# Reading a nanobody interface on a carrier domain

A lone tyrosine stood out in this binding site, the only aromatic residue on a largely helical surface where hydrophobic and acidic side chains lay together. It belonged to the target, a carrier domain-containing protein from Actinomycetes.

Target sequence: MHLPTLEVSVDRLMAVSRISVFDPDTPLTTSGVDSLDLMEWVYDMQEQYPDLGVDETIVESIDDTVTFRAVHQQLLAVHSTVAVAPAAGGK

Starting nanobody: QLQLVESGGGLVQAGGSMRLSCAASGSISLKIMGWHRQAPGKQRELVAAIFGGLTIYDDSVKGRFTISRDNTKNTVYLQMNSLKVEDTAVYYCARIVPGRNREANYWGQGTQVTVSS

Folding the sequences together gives this model.
């Protein structure tokens, strides 16, 4: 399975939002991307990466501090966490 | 087929509050759910939608209406505060299809909300 990079996730967000400039490190609430664009992005990622099991939980807790980088990391965490063994990870 | 049943409508005075409920016959997880309304002589318009923690509101209701959901009960809610006469309409629960001009592909039967002064 090929996981999306942040660059790929950003490119797809920009495409559904029809924007040409986007900074994944600014708060989403001030970024020019609206909630509908994010909803379309989640749906698009589900179609492009069906094995990831992407669902609405990656956008469950959006507040004025959440960046798109954090949303992307949540997407990866859902699927990369098969290796979240309770042992050595320090959690 | 997903079935949607609205409840909670009725008569209320201007300035009042009302909560609408929409019970779905199946899971609402992974679905964009929303409320539309149709006032007499007007087109049906989107009022609010919800997906995860993401919400959308029509400008005319921002700050007065709050959409919420309970996935364990497969229920969507619309809390309507500071109601105005122009909020009078039939309110429909809907499942919204992304990328299709926010069109709904499943509708409830609707519940009447009448705001009097």
């Amino acid at each position: 399975m090929h996981l999306p990079t942040l660059e790929v996730s950003v490119d797809r967000l920009m495409a559904v939002s029809r924007i040409s400039v986007f900074d994944p490190d600014t708060p989403l609430t001030t970024s020019g991307v609206d909630s509908l664009d994010l909803m379309e992005w989640v749906y698009d990622m589900q179609e492009q990466y069906p094995d990831l099991g992407v669902d609405e939980t990656i956008v469950e807790s959006i507040d004025d501090t959440v960046t798109f980088r954090a949303v992307h990391q949540q997407l990866l965490a859902v699927h990369s966490t098969v290796a979240v063994a309770p042992a050595a990870g320090g959690k | 087929q997903l079935q949607l049943v609205e409840s909670g409508g009725g008569l209320v005075q201007a300035g009042g509050s009302m909560r609408l409920s929409c019970a779905a016959s199946g899971s609402i997880s992974l679905k964009i759910m929303g409320w539309h309304r149709q006032a007499p002589g007007k087109q049906r318009e989107l009022v609010a939608a919800i997906f995860g923690g993401l919400t959308i509101y029509d400008d005319s209701v921002k700050g007065r209406f709050t959409i919420s959901r309970d996935n364990t009960k497969n229920t969507v809610y619309l809390q309507m505060n500071s109601l105005k006469v122009e909020d009078t309409a039939v309110y429909y629960c809907a499942r919204i299809v992304p990328g299709r001009n926010r069109e709904a592909n499943y509708w409830g039967q609707g519940t009447q909300v009448t705001v009097s002064s």

Nothing was measured at the bench, and every structure and binding outcome here was computed. Each mutant was made from, and compared with, the best design so far, called the baseline. Numbering runs sequentially along each chain and follows no antibody scheme. Residues belong to the nanobody unless labelled as the target's, and CDR1, CDR2 and CDR3 are its three recognition loops.

## 1. S29H/R102A

The first mutant replaced serine with histidine in CDR1 and arginine with alanine in CDR3. Neither old residue had assignable contacts, because the starting nanobody could not be placed reliably on the target. The pair was predicted to be affinity-reducing and was dropped. The mutant's placement was also uncertain, so contacts offered no explanation.

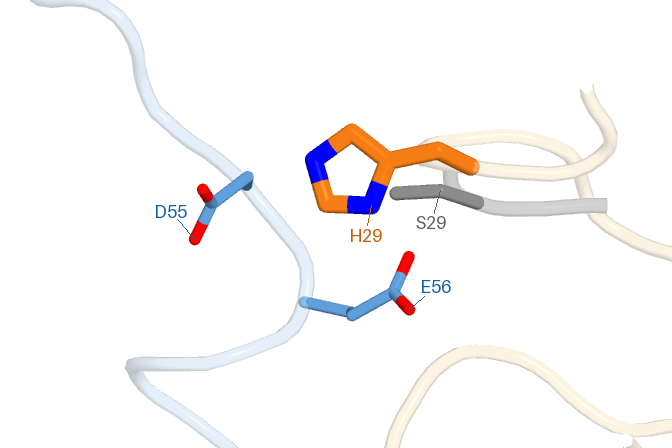
S29H near target D55 and E56, with the old side chain gray, the new one orange and target residues blue. These views use one predicted model apiece and draw its polar contacts as dashes; the discussion ignores those that don't recur across predictions.

## 2. L54H/I56P

Two aliphatic CDR2 residues, with no established partners, became histidine and proline. Modelling suggested that L54H/I56P loosened binding relative to the baseline, which stayed in place. No dependable pose emerged. Proline restricts the backbone and histidine is more polar than leucine, so either could have contributed.

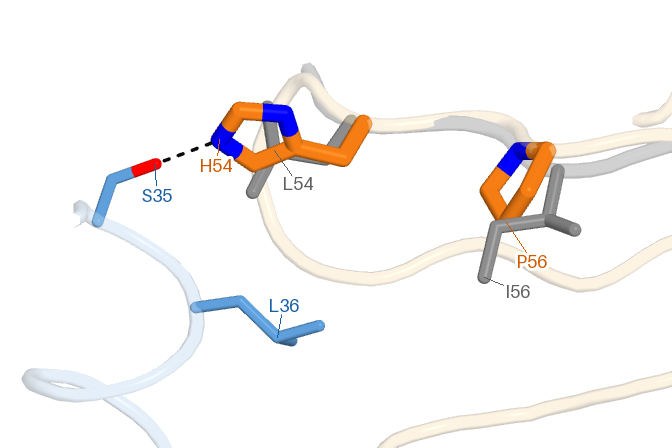
L54H/I56P near target S35 and L36, with the two binders overlaid.

## 3. S29D/A49L

This mutant put a negative charge in CDR1 and a larger hydrophobic side chain in CDR2, again at positions whose contacts were unknown. S29D/A49L gave a predicted affinity loss and was set aside. With the complex still undefined, the cause remained open.

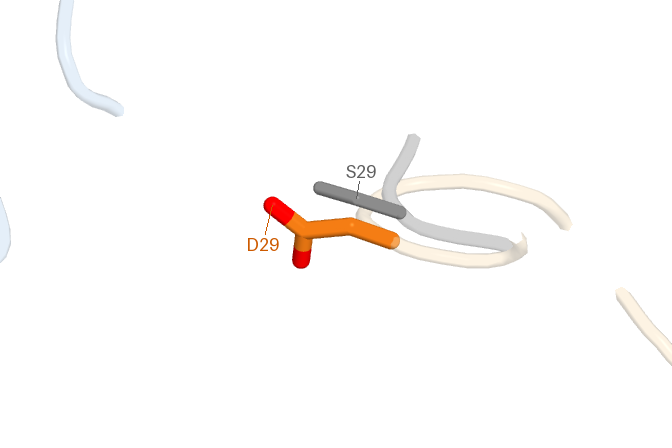
S29D with the two binders overlaid and no target residue near enough to draw.

## 4. I56W

In CDR2, the branched I56, whose contacts were likewise unknown, became tryptophan. Binding was expected to be far stronger than the baseline's, and I56W was carried forward.

The nanobody now took up a well-defined pose. W56 lay against target D34 and L36, where a loop met a helix, and hydrogen-bonded to that aspartate. Tryptophan offers both a broad nonpolar face and a ring NH donor, which probably suited a spot where a leucine sat near a carboxylate.

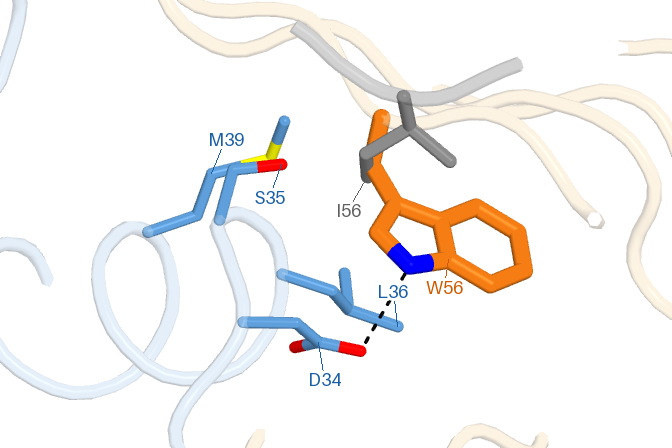
I56W with target D34, S35, L36 and M39.

## 5. P98K

P98 in CDR3, which rested against target E40 and Y43, became lysine. Following P98K, predicted binding was essentially unaltered, and the baseline kept its proline.

K98 touched target Y43 and D44 and formed salt bridges with target D44 and E47. Elsewhere, L30, F51 and L54 gained contacts, but I32 left target E40, and hydrogen bonds from G53 to target E56 and from W56 to target D34 disappeared. The gains and losses may have cancelled. Exposed salt bridges also tend to yield little, since both charges must give up some water.

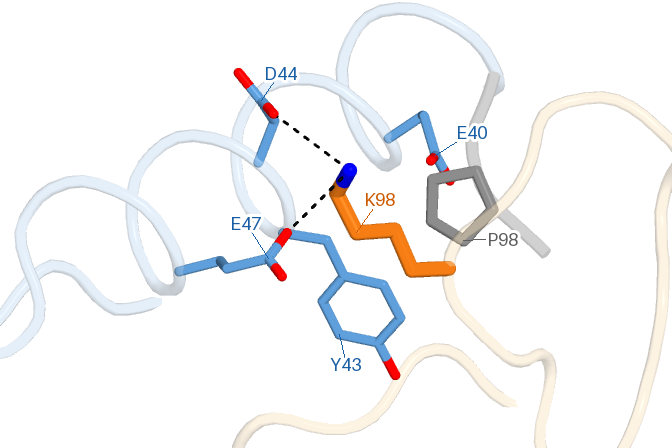
P98K with target E40, Y43, D44 and E47.

## 6. G53Y

G53 in CDR2, whose backbone hydrogen-bonded to target E56 and E60, became tyrosine. The prediction classed G53Y as affinity-reducing, so glycine stayed. Y53 kept the bond to target E56, lost the other and added no packing. The bulky ring may have shifted the loop without finding a surface to rest on.

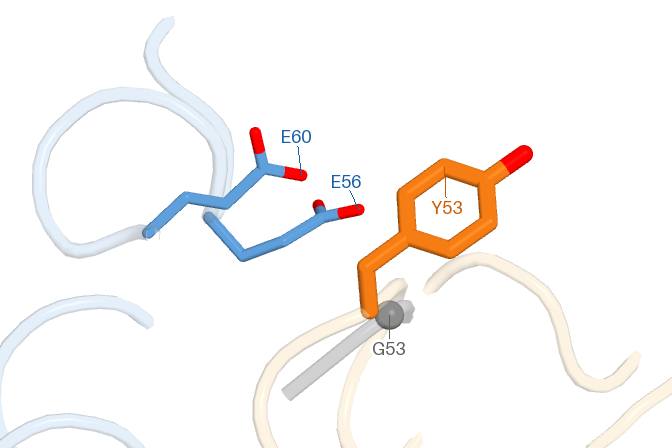
G53Y with target E56 and E60.

## 7. L54I/R102D

L54, which lay against target S35, M39 and E56, became isoleucine. R102, which formed a salt bridge with target D34 and touched target L36, became aspartate. The modelled complex suggested that the pair greatly loosened binding, and it was discarded.

The mutant no longer settled into a reliable pose. Reversing a charge beside target D34 could have turned attraction into repulsion, but the altered branching at position 54 may also have mattered.

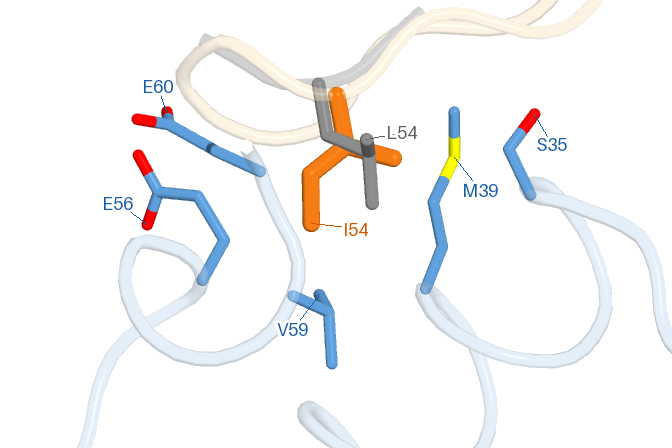
L54I overlaid on the baseline pose, with target S35, M39, E56, V59 and E60.

## 8. W56F

Phenylalanine replaced the tryptophan that covered target D34 and L36. W56F led to a predicted loss of affinity, and W56 was retained. The smaller ring still reached target L36 but neither touched nor hydrogen-bonded to target D34. Its reduced surface and missing NH were both plausible causes.

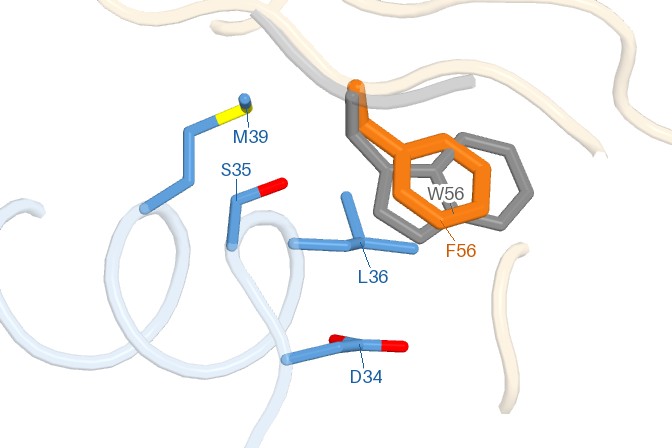
W56F with target D34, S35, L36 and M39.

## 9. W56M

The same tryptophan, with its contacts to target D34 and L36, next became methionine. Expected binding was far weaker than the baseline's, and the mutation was rejected.

As with the original isoleucine, the nanobody's position became uncertain. Hydrophobicity alone thus seemed insufficient here: a flat aromatic ring appeared to support the pose, and tryptophan's did so best.

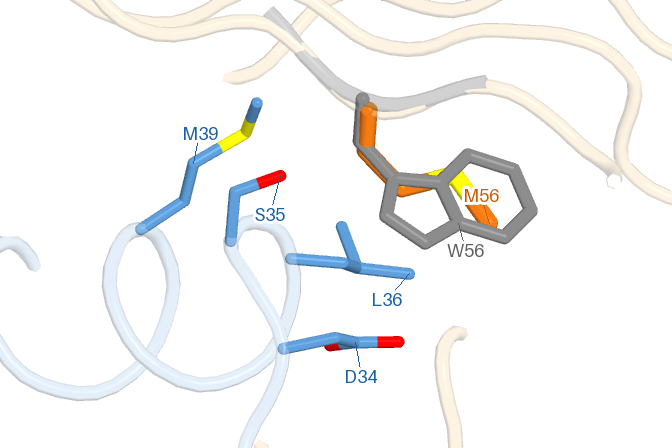
W56M overlaid on the baseline pose, with target D34, S35, L36 and M39.

## 10. L30N/F51M

L30 in CDR1, which only grazed target Y43, became asparagine. F51 in CDR2, seated against target M39, V42, Y43 and E56, became methionine. After these mutations, predicted binding was enhanced, and both joined I56W in the baseline.

Each new residue kept its predecessor's partners. Nearby, L54 gained contact with target E60, while I32 lost its packing on target Y43 and G53 its bond to target E56. Flexible methionine may have fitted the helical surface more comfortably, or asparagine may have suited the interface edge. Neither was tried alone, so the credit could not be divided.

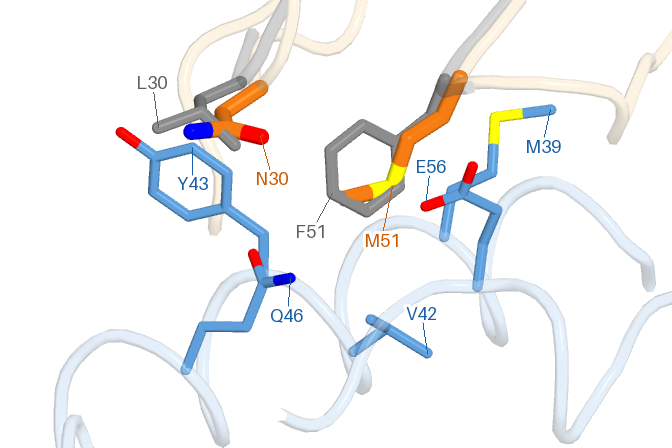
L30N/F51M with target M39, V42, Y43, Q46 and E56.

## 11. I32F

I32 in CDR1, in contact with target M39 and E40, became phenylalanine. The computed effect was affinity-reducing, and isoleucine remained.

F32 kept both partners and added target L36, while L46 and V97 also gained contacts. However, R102 lost its hold on target D34 and L36, and L54 left target E60. The larger ring probably displaced its neighbours, a reminder that added contacts need not mean a better fit.

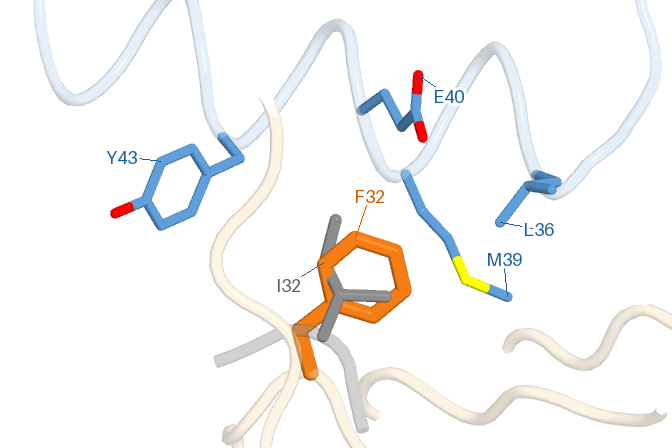
I32F with target L36, M39, E40 and Y43.

## 12. M51Q/G52R

Glutamine replaced M51, which lay on target M39, V42, Y43 and E56. Arginine replaced G52, which just brushed target E56 and E60. Modelling indicated much looser binding than the baseline's, and neither was kept.

No trustworthy pose remained. Arginine might look attractive beside two glutamates, but there may have been no room for it. Pressing a polar amide against a hydrophobic patch could also have been costly.

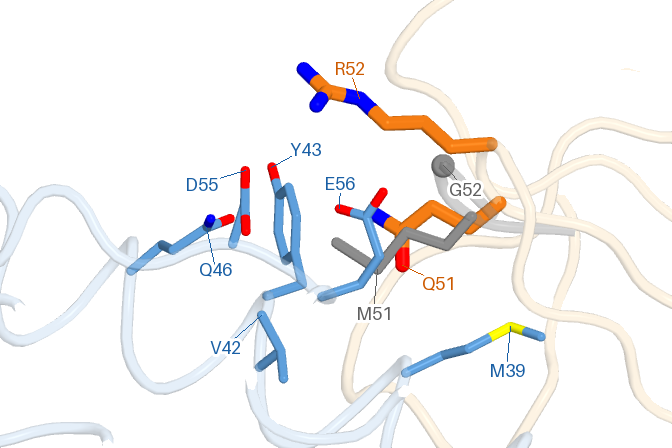
M51Q/G52R with target M39, V42, Y43, Q46, D55 and E56.

## 13. G53D

G53, whose backbone now bonded only to target E60, became aspartate. G53D came out at roughly equal predicted affinity and was not adopted.

The backbone bond survived, although the new carboxylate sat close to the like charge of target E60, and R102 lost its salt bridge to target D34. The contacts did not explain why these apparent liabilities cost so little.

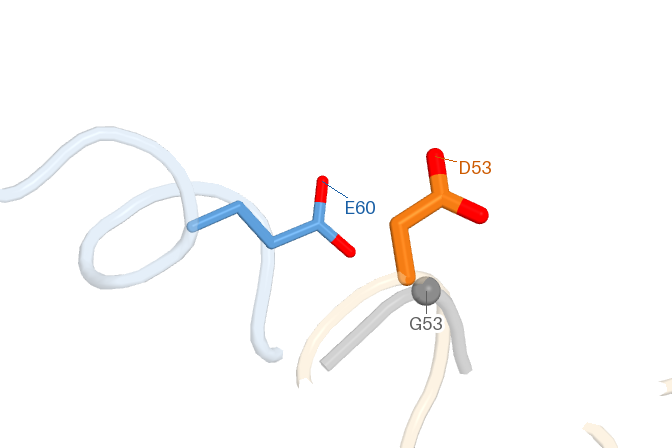
G53D with target E60.

## 14. P98S

P98, by now resting only on target Y43, became serine. This mutant was expected to bind more strongly than the baseline and took its place.

S98 itself made only glancing contact with target E40. Over in CDR1, however, N30 now lay against target D55 and hydrogen-bonded with target E56, using backbone atoms on both sides. Meanwhile I32 lost contact with target E40, M51 with target E56, and G53 its bond to target E60. Removing proline's constraint may have let the loops reseat. Since lysine had brought no gain in an earlier baseline, serine's small size or the presence of N30 perhaps mattered too.

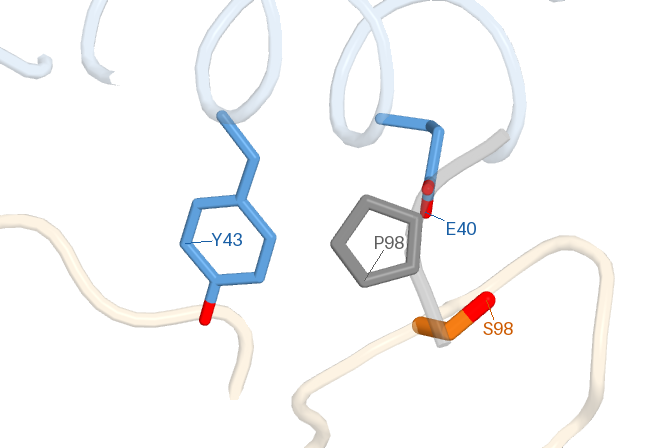
P98S with target E40 and Y43.

## 15. L54F

L54, now nestled among target L38, M39, V59 and I62, became phenylalanine. Following L54F, predicted binding was sharply reduced, so leucine stayed.

F54 traded target I62 for target S35. Although L46 and M51 gained contacts, N30 lost its interactions with target D55 and E56. The rigid ring probably fitted this hydrophobic cluster poorly and shifted the nanobody.

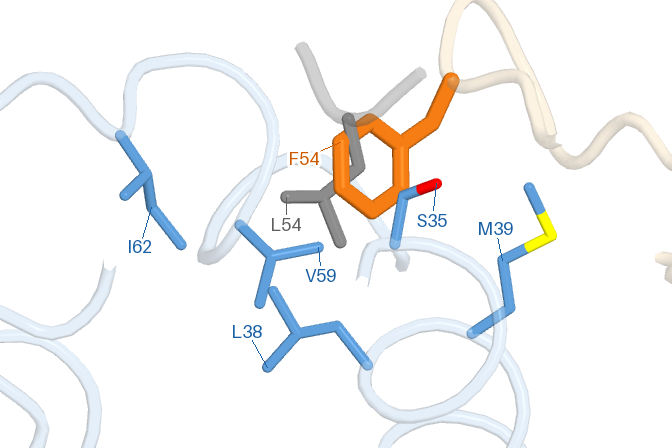
L54F with target S35, L38, M39, V59 and I62.

## 16. L54I/I96V

Isoleucine replaced L54 in the same cluster, and valine replaced I96 in CDR3, whose backbone hydrogen-bonded to target Y43. The combination was predicted to be affinity-reducing and was left behind.

I54 kept target M39 and V59 but exchanged target L38 and I62 for target E56 and E60. V96 made no lasting contact, and N30 again lost its partners. Branching nearer the backbone may have kept I54 from seating fully, though the valine could have shared the blame.

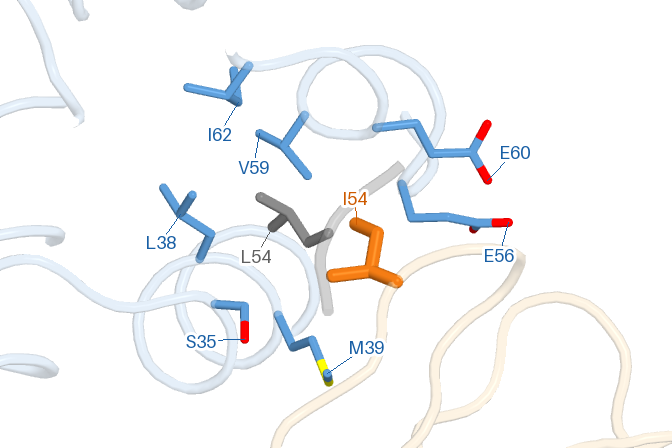
L54I with target L38, M39, E56, V59, E60 and I62.

## 17. L54Y

Tyrosine next took leucine's place among target L38, M39, V59 and I62. The modelled complex pointed to looser binding, and the baseline stood.

Y54 retained all those partners and added target S35, but A49 left target M39, and G53 lost its backbone-to-backbone hydrogen bond with target V59. As with phenylalanine, accommodating a ring seemed to come at the expense of contacts elsewhere.

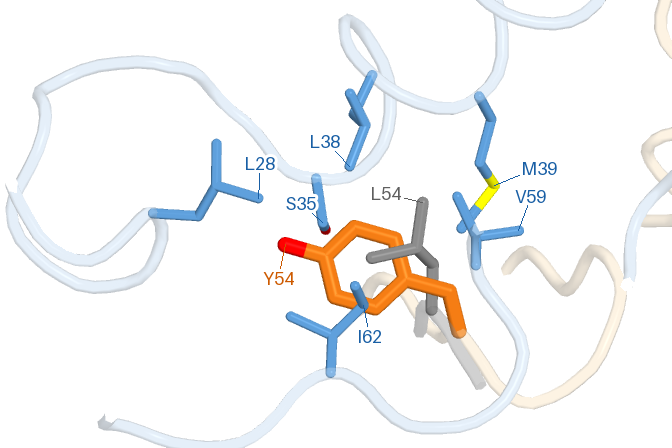
L54Y with target L28, S35, L38, M39, V59 and I62.

## 18. T55L

T55 in CDR2, whose backbone hydrogen-bonded to target S35, became leucine. T55L yielded approximate parity in predicted affinity, and threonine was kept. L55 made the same bond, and the side chain probably mattered little because the contact ran through the backbone.

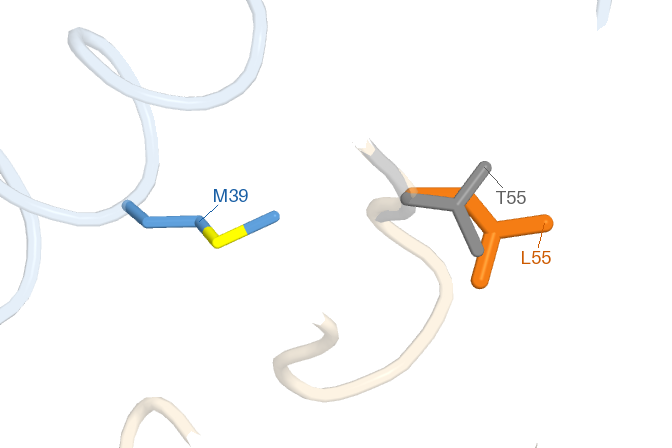
T55L with target M39.

## The resulting design

The best design overall was mutant 14, which carried L30N/F51M/I56W/P98S and was predicted to bind far more strongly than the start, with a well-defined interface.

Final sequence: QLQLVESGGGLVQAGGSMRLSCAASGSISNKIMGWHRQAPGKQRELVAAIMGGLTWYDDSVKGRFTISRDNTKNTVYLQMNSLKVEDTAVYYCARIVSGRNREANYWGQGTQVTVSS

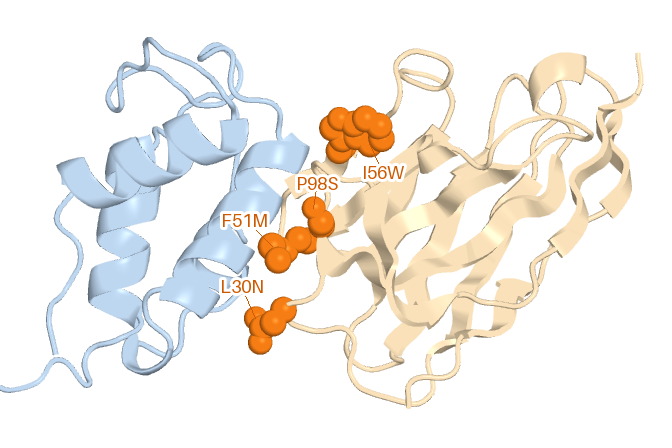
The whole final complex, with the target pale blue, the nanobody pale orange and side chains that differ from the start as orange spheres.

## What this target wanted from a binder

The predictions favored an interface centred on CDR2. Position 56 did best with tryptophan, spanning target D34 and L36. Position 54 did best with leucine, fitted among target L38, M39, V59 and I62. Methionine at 51, on target M39, V42 and Y43, was favored jointly with asparagine at 30, which came to bond with target E56.

Around this core, the predictions preferred isoleucine to phenylalanine at 32, beside target M39 and Y43, and a small serine to proline at 98. Positions 53 and 55 worked through their backbones and tolerated aspartate and leucine, respectively, without benefit.

They argued against aromatic rings at 32, 53 and 54, and against the smaller side chains tried at 56. M51Q/G52R and L54I/R102D were strongly disfavored as pairs. Despite the site's many acidic residues, neither mutant that added a lysine or arginine improved predicted binding, and a close fit appeared to count for more.